# A nanobody against ribosomal protein uS9

The starting design was a 115-residue nanobody modelled against small ribosomal subunit protein uS9 from the Parcubacteria group. Every structure and binding effect described here was computed, not measured.

Target sequence: MQQKSKEETYYKGLGRRKEATARVRLFEDDGSSHTFIINDEHTLEEYFPTEFFQTVAREALELEDLPLETNFTVSVHLSGSGFAGQAEAMRLGIARALVEFDKEYRKPLKQVGYLRRDPRAKERKKPGKKKARKSSQWSKR

Starting nanobody: EVQLVESGGGLVQAGESLRLSCAASGSITVIKAAGWYRQPPGKQREGVAAIVGSGATKYAESVKGRFAISKANAKNTVYLQMNSLRPEDTAVYYCKVFHDLHAYWGQGTQVTVSS

Backbone model:
Amino acid sequence: MQQKSKEETYYKGLGRRKEATARVRLFEDDGSSHTFIINDEHTLEEYFPTEFFQTVAREALELEDLPLETNFTVSVHLSGSGFAGQAEAMRLGIARALVEFDKEYRKPLKQVGYLRRDPRAKERKKPGKKKARKSSQWSKR
Amino acid sequence: EVQLVESGGGLVQAGESLRLSCAASGSITVIKAAGWYRQPPGKQREGVAAIVGSGATKYAESVKGRFAISKANAKNTVYLQMNSLRPEDTAVYYCKVFHDLHAYWGQGTQVTVSS
């Protein structure tokens, strides 16, 4: 009898910042610290060239107001340009995955700004979306 | 479909060595990130060693200097070399492979170290 390998469950989150995308999956791990796997190829320290970017990428896991009671193996597929954008996309992706893990993380993460999406700073006027009373255009969507 | 086949376990005396193998097949054509975990009798499963595609490694403190994780891409296999084995290394050993944001477990292989 041939047996299939078991797939481990996970919590997922997608983060985007500028042109960078981070597809994050969190696997619960009772180790002594979080483990990071970037693009299956690199550790966090190998991938990001400075400690600043490394810190930004992981800081959603380091909330003081609601410390995690478990550690994760964090698997991330990063794409797009720019280490700064990638680190911020990863932070958002991790934050979203944490909310999937436990909804109680939403408020603390939102308070520190880690759930903030890429704002419309690109300033593209999207068809059919208005801020004012022409928001009756909601029915056009 | 993913299959992981573990081998190399068995009964050895303290101070001896064993080499565990975990061969991947099916949709995993190249192992990049992988690890070894163990579950001692009556205890929770714990991490032992991990490797990523670059070859960078990480070890539990209890096995540093005695165990070595490696992989052979041509054989699509990850290994755990276990030297200077102690009775407290007795456990079921599992490989875990990460592939395309998924993680898969092997079935486990028993390692028993007698004094």

Residues are numbered sequentially along each chain, without an antibody numbering scheme. The binder's CDR3 lay across the target's strands, touching R25, F27, I37 and T73 to H77. CDR1 and CDR2 met the target's acidic loop from D40 to E46, while the framework and the end of CDR3 ran alongside its N-terminal segment. Each mutant was built on the template, meaning the best design so far, and compared with it.

## CDR3 and the target's strands

Mutant K96R showed a predicted gain in affinity. In the binder's CDR3, lysine had made a salt bridge with target E8. Arginine kept it, added another with D29, and hydrogen-bonded to T73 and the E28 backbone. Its broad guanidinium group can serve several partners at once, which probably suited this acidic patch. The mutant became the template.

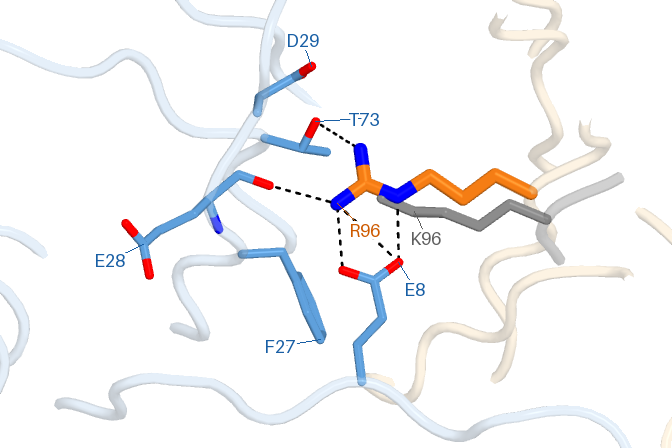
K96R, with the old side chain in gray, the new one in orange, and target E8, F27, E28, D29 and T73 in blue. The close-ups each come from a single predicted structure, whose polar contacts are dashed; the discussion ignores those that don't recur across predictions.

A103L, also in CDR3, yielded a looser predicted binder. Leucine kept alanine's backbone hydrogen bond with target E8 and its packing on E8 and F27, and additionally reached T73. However, binder F98 lost contact with F27, suggesting that the larger side chain crowded its neighbor.

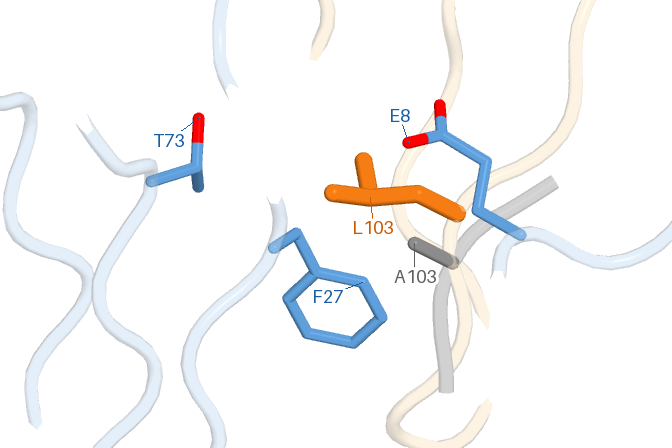
A103L with target E8, F27 and T73.

Computationally, the binder carrying L101H bound comparably to the template. Histidine kept this CDR3 position's backbone hydrogen bond to target R25, exchanged packing on V76 for R23, and added hydrogen bonds to S75. Binder D100 and H102 each lost a hydrogen bond, perhaps offsetting the gains. The template kept its leucine.

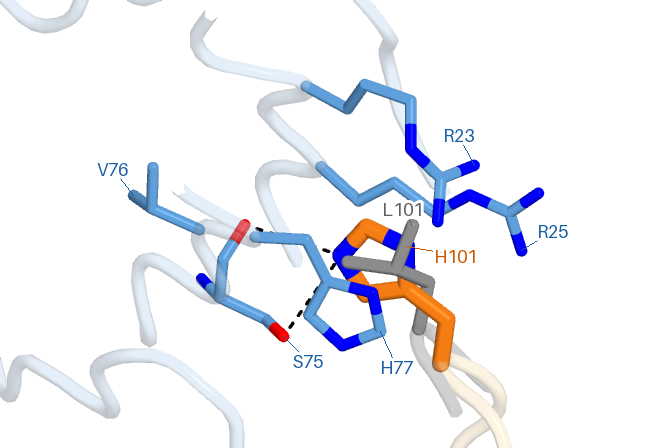
L101H with target R23, R25, S75, V76 and H77.

## Where the CDRs meet the acidic loops

For A56S with R96K, the predicted effect on binding was unfavorable. In CDR2, serine made a hydrogen bond to target E46, which alanine had only grazed. Lysine at 96 kept just the E8 salt bridge, giving up E28, D29 and T73. Since arginine alone had helped, its removal was the likely cause.

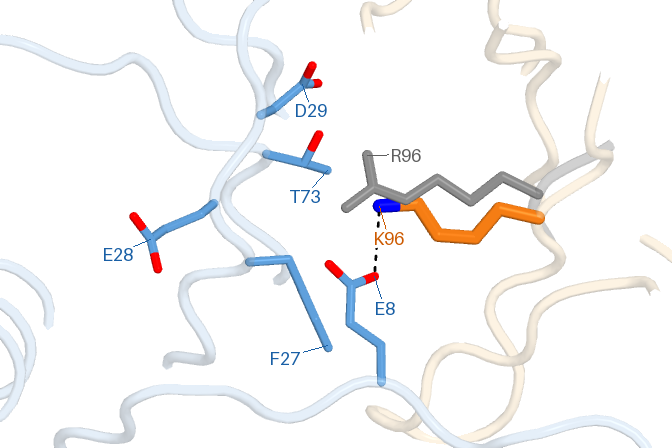
R96K with target E8, F27, E28, D29 and T73.

The pair K32H and F98Y had a strongly unfavorable predicted effect. In CDR1, histidine still touched target D40 but lost lysine's salt bridge with E41. In CDR3, tyrosine stayed against F27 and I37 while trading T73 for a hydrogen bond to S75. The binder's framework residues V2 and L4 also let go of target S5. Neither edit could be blamed individually.

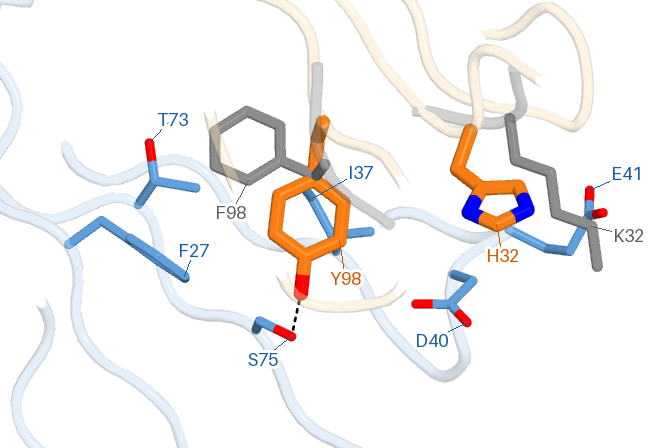
F98Y and K32H with target F27, I37, D40, E41, T73 and S75.

With F98R and Y104L, predicted binding suffered greatly. The nanobody adopted a different pose, in which its R98 formed salt bridges with target E69 and D102, abandoning phenylalanine's site on F27, I37 and T73. Leucine at 104 found no stable partner, whereas tyrosine had rested on target E7. A charge may have fitted poorly on the largely nonpolar site, though either edit could have driven the move.

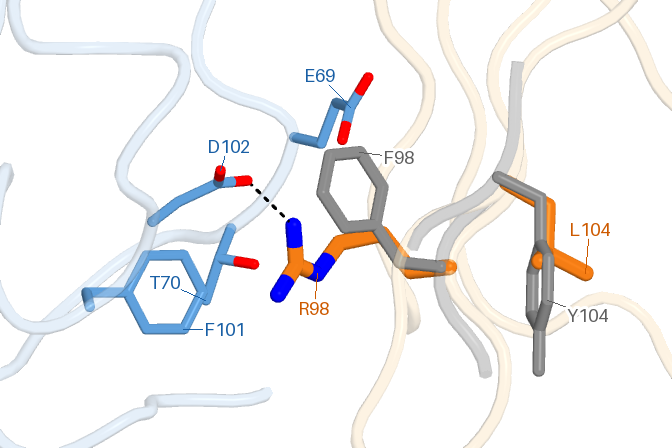
F98R and Y104L, with the old binder laid onto the new pose, near target E69, T70, F101 and D102.

Mutant S54G with K58I showed a predicted loss in affinity. Both edits removed polar side chains from CDR2. Glycine kept backbone bonding with target E41 but lost serine's hydrogen bond to E46. Isoleucine could not replace lysine's hydrogen bond to target S33 and only brushed T35 and T43. Either loss could have mattered.

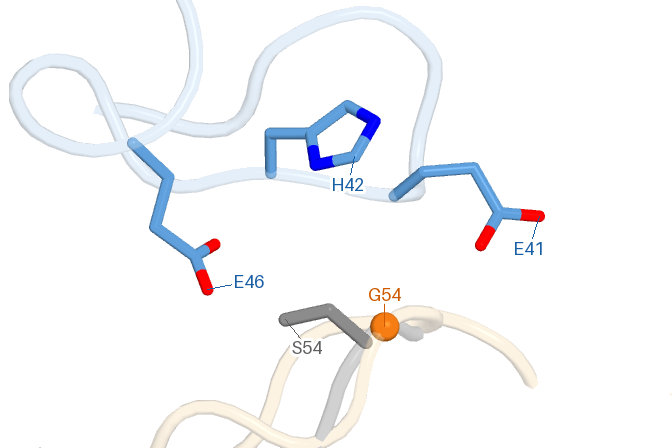
S54G with target E41, H42 and E46.

S54L and L101M together yielded a tighter predicted binder. Leucine at 54 gave up the bonds to target E41, instead packing on E46 and bonding to it through the backbone. Flexible methionine at 101 kept the contacts with the target's strands and added a backbone hydrogen bond to D40. Framework Y37 also settled against target D29 and D30. The credit could not be divided, and both edits entered the template.

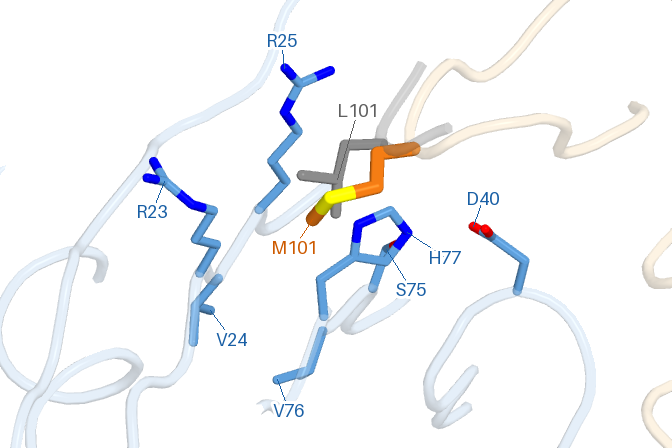
L101M with target R23, V24, R25, D40, S75, V76 and H77.

The binder carrying G53N and A56W was computed to bind about as well as the template. At two CDR2 positions that had made little contact, asparagine hydrogen-bonded to the target's E41 backbone and tryptophan packed on T35 and T43. Binder K32 and V52 lost packing, however, so contact seemed to have been redistributed. Neither edit was kept.

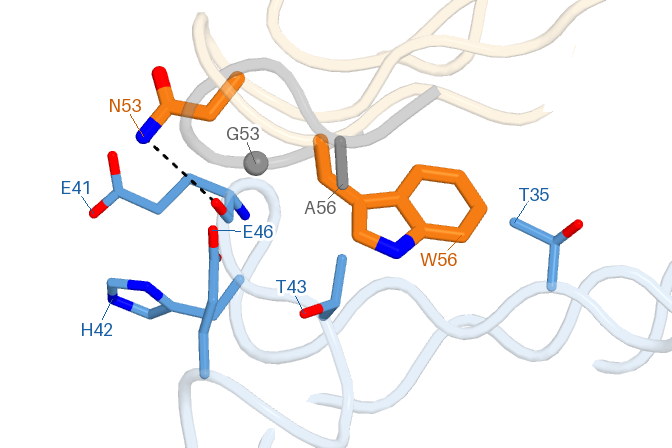
A56W and G53N with target T35, E41, H42, T43 and E46.

## CDR3 and the target's N-terminal segment

For F98V with H102Q, the predicted effect on binding was favorable. Valine kept only target I37 from phenylalanine's contacts. Glutamine still packed on target E7 but exchanged histidine's hydrogen bond to E7 for one to the E8 backbone. A smaller residue at 98 may have eased crowding, but the contacts did not clearly explain the gain. Both edits were carried forward.

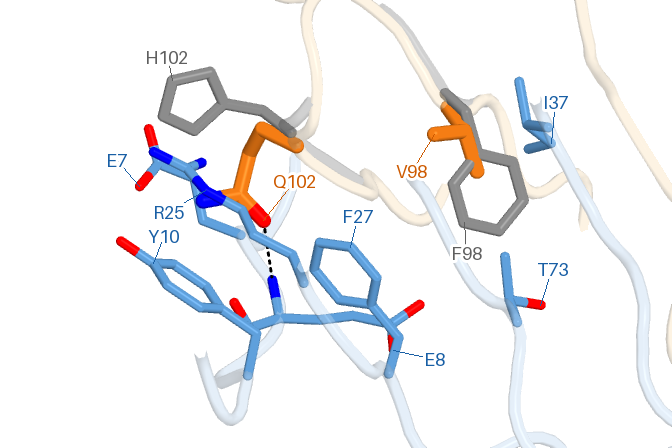
H102Q and F98V with target E7, E8, Y10, R25, F27, I37 and T73.

R96Q with Y104D had a strongly unfavorable predicted effect. No reliable pose emerged, so the new contacts could not be read. Glutamine lacked the charge behind arginine's salt bridges with target E8 and D29, and aspartate put a negative charge where tyrosine had packed on acidic E7. Both were plausible liabilities.

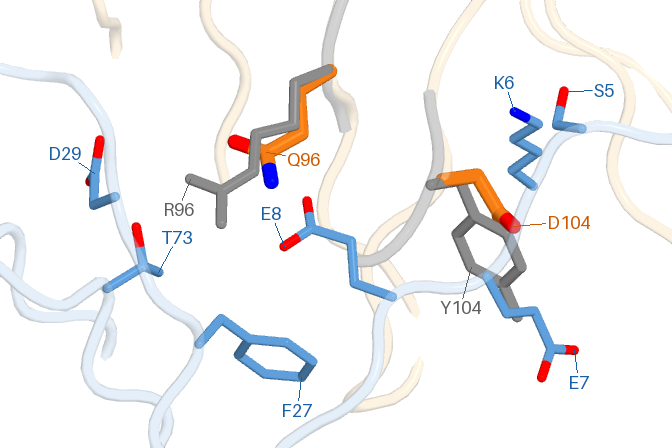
R96Q and Y104D, laid onto the earlier design's pose, with target S5 to E8, F27, D29 and T73.

With R96V and Y104S, predicted binding suffered severely. Again the complex could not be placed with confidence. Valine offered none of arginine's polar bonds, and serine little of tyrosine's surface for target E7. Since neither carried a charge, added repulsion was evidently not required for a large loss.

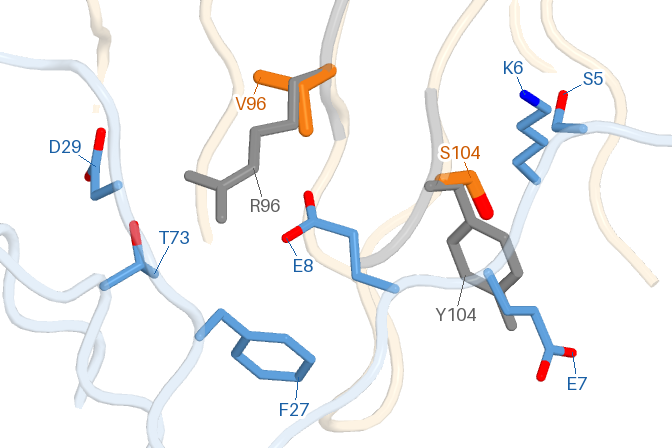
R96V and Y104S, laid onto the earlier design's pose, with target S5 to E8, F27, D29 and T73.

Mutant D100N with A103P showed a predicted loss in affinity. Asparagine removed a negative charge close to target D40 but made only glancing contact. Proline still packed on target E8 and F27 but, having no backbone NH, lost the hydrogen bond with E8. The binder's N-terminus also released target K4 and S5. These losses may have outweighed any electrostatic relief.

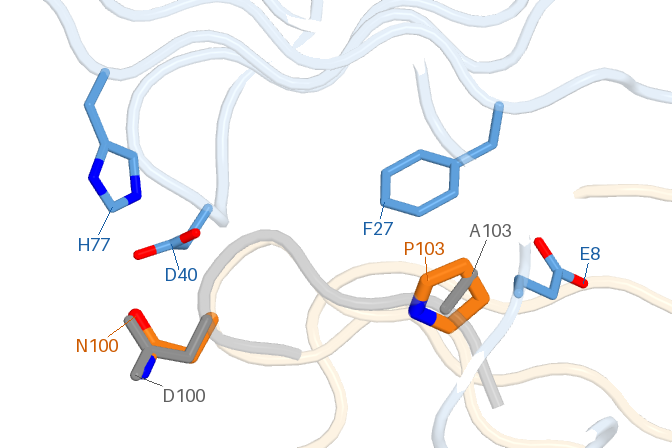
A103P and D100N with target E8, F27, D40 and H77.

## CDR2 and the rest of the interface

G53E and Y104R together yielded a much looser predicted binder. Glutamate replaced a glycine near target E41 and E46, inviting repulsion, while arginine replaced the tyrosine on E7. Although that second pairing looked complementary in charge, there was no dependable pose from which to judge either edit.

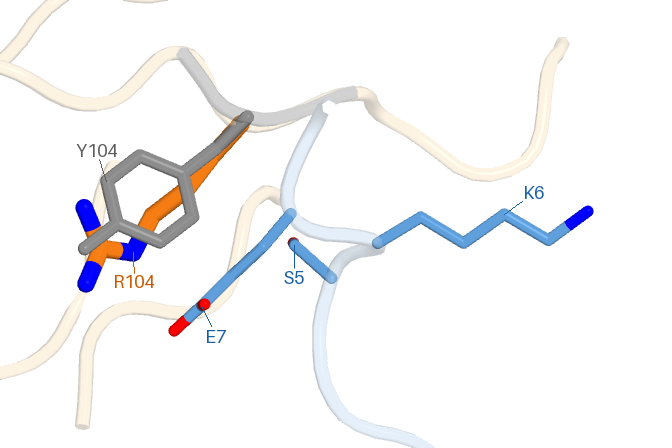
Y104R, laid onto the earlier design's pose, with target S5, K6 and E7.

Computationally, the binder carrying K32L and K58Y bound less well than the template. Leucine at 32 preserved the packing on target D40 and E41, though without a positive charge. Lysine at 58 had hydrogen-bonded to target S33, H34 and T35, whereas tyrosine merely skimmed T43. Those lost bonds were the most visible cost, although the edits were not separated.

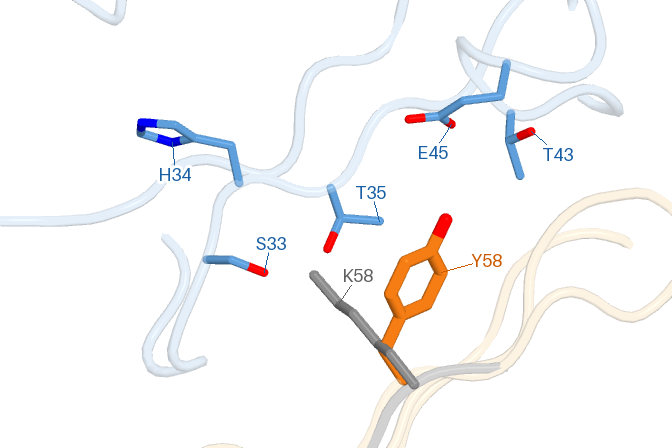
K58Y with target S33, H34, T35, T43 and E45.

For G53E alone, the predicted effect on binding was strongly unfavorable. Glutamate scarcely touched target E41, and contacts shifted elsewhere, with binder K32 leaving E41 and G47 losing its backbone bond with target D30. Because neutral asparagine had been tolerated here alongside A56W, charge seemed a likelier problem than size. This edit could also have explained much of the earlier loss with Y104R.

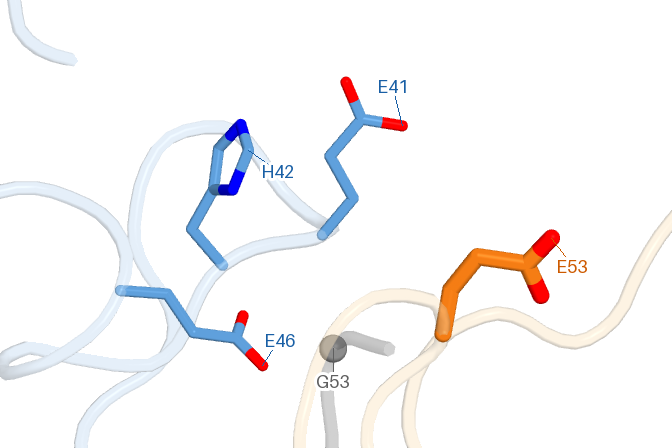
G53E with target E41, H42 and E46.

The pair A56P and R96K had an unfavorable predicted effect. Proline lost alanine's faint contact with target T43 and E46, and nearby binder L54 came away from E46. Lysine kept only the hydrogen bond to target T73, with neither salt bridge. This agreed with the earlier preference for arginine, though proline may also have disturbed CDR2.

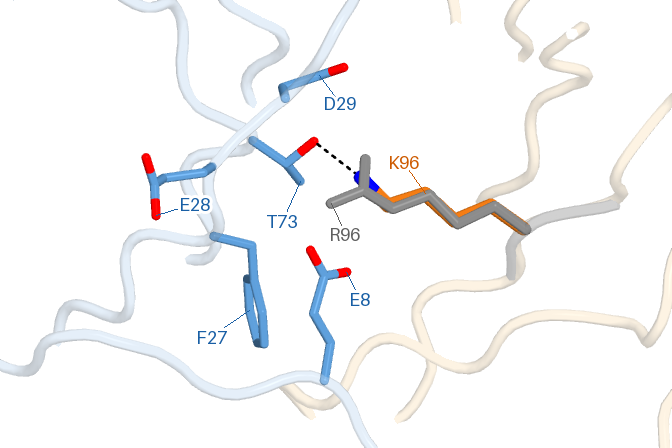
R96K with target E8, F27, E28, D29 and T73.

## The whole interface

The best design carried S54L, K96R, F98V, L101M and H102Q. It was predicted to bind far better than the starting nanobody, with a confidently modelled interface.

Final nanobody: EVQLVESGGGLVQAGESLRLSCAASGSITVIKAAGWYRQPPGKQREGVAAIVGLGATKYAESVKGRFAISKANAKNTVYLQMNSLRPEDTAVYYCRVVHDMQAYWGQGTQVTVSS

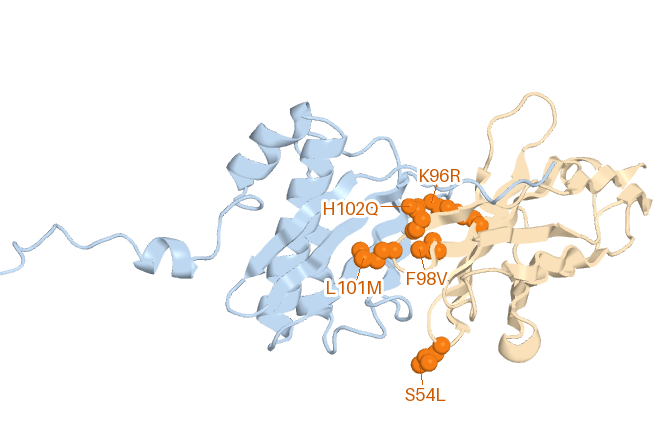
The final complex, with the target in pale blue, the binder in pale orange, and side chains that differ from the start as orange spheres.

The predictions favored, most clearly, arginine at binder position 96, linking target E8, E28, D29 and T73. Around it they favored methionine at 101 across the target's strands, valine at 98 on I37, glutamine at 102 beside E7 and E8, and leucine at 54 on E46, although these four were gained only in pairs. Position 103 suited a small residue with a free backbone NH for target E8, continuing the backbone bonding that binder V2, L4 and W105 made with target S5 and K6.

Lysines at 32 and 58 and tyrosine at 104 looked worth keeping, since every mutant replacing them fared worse, though always with a second edit present. The predictions argued against negative charge at 53, bulk or proline at 103, and giving up arginine at 96. New contacts on this target tended to bring no predicted benefit when established ones were lost in exchange.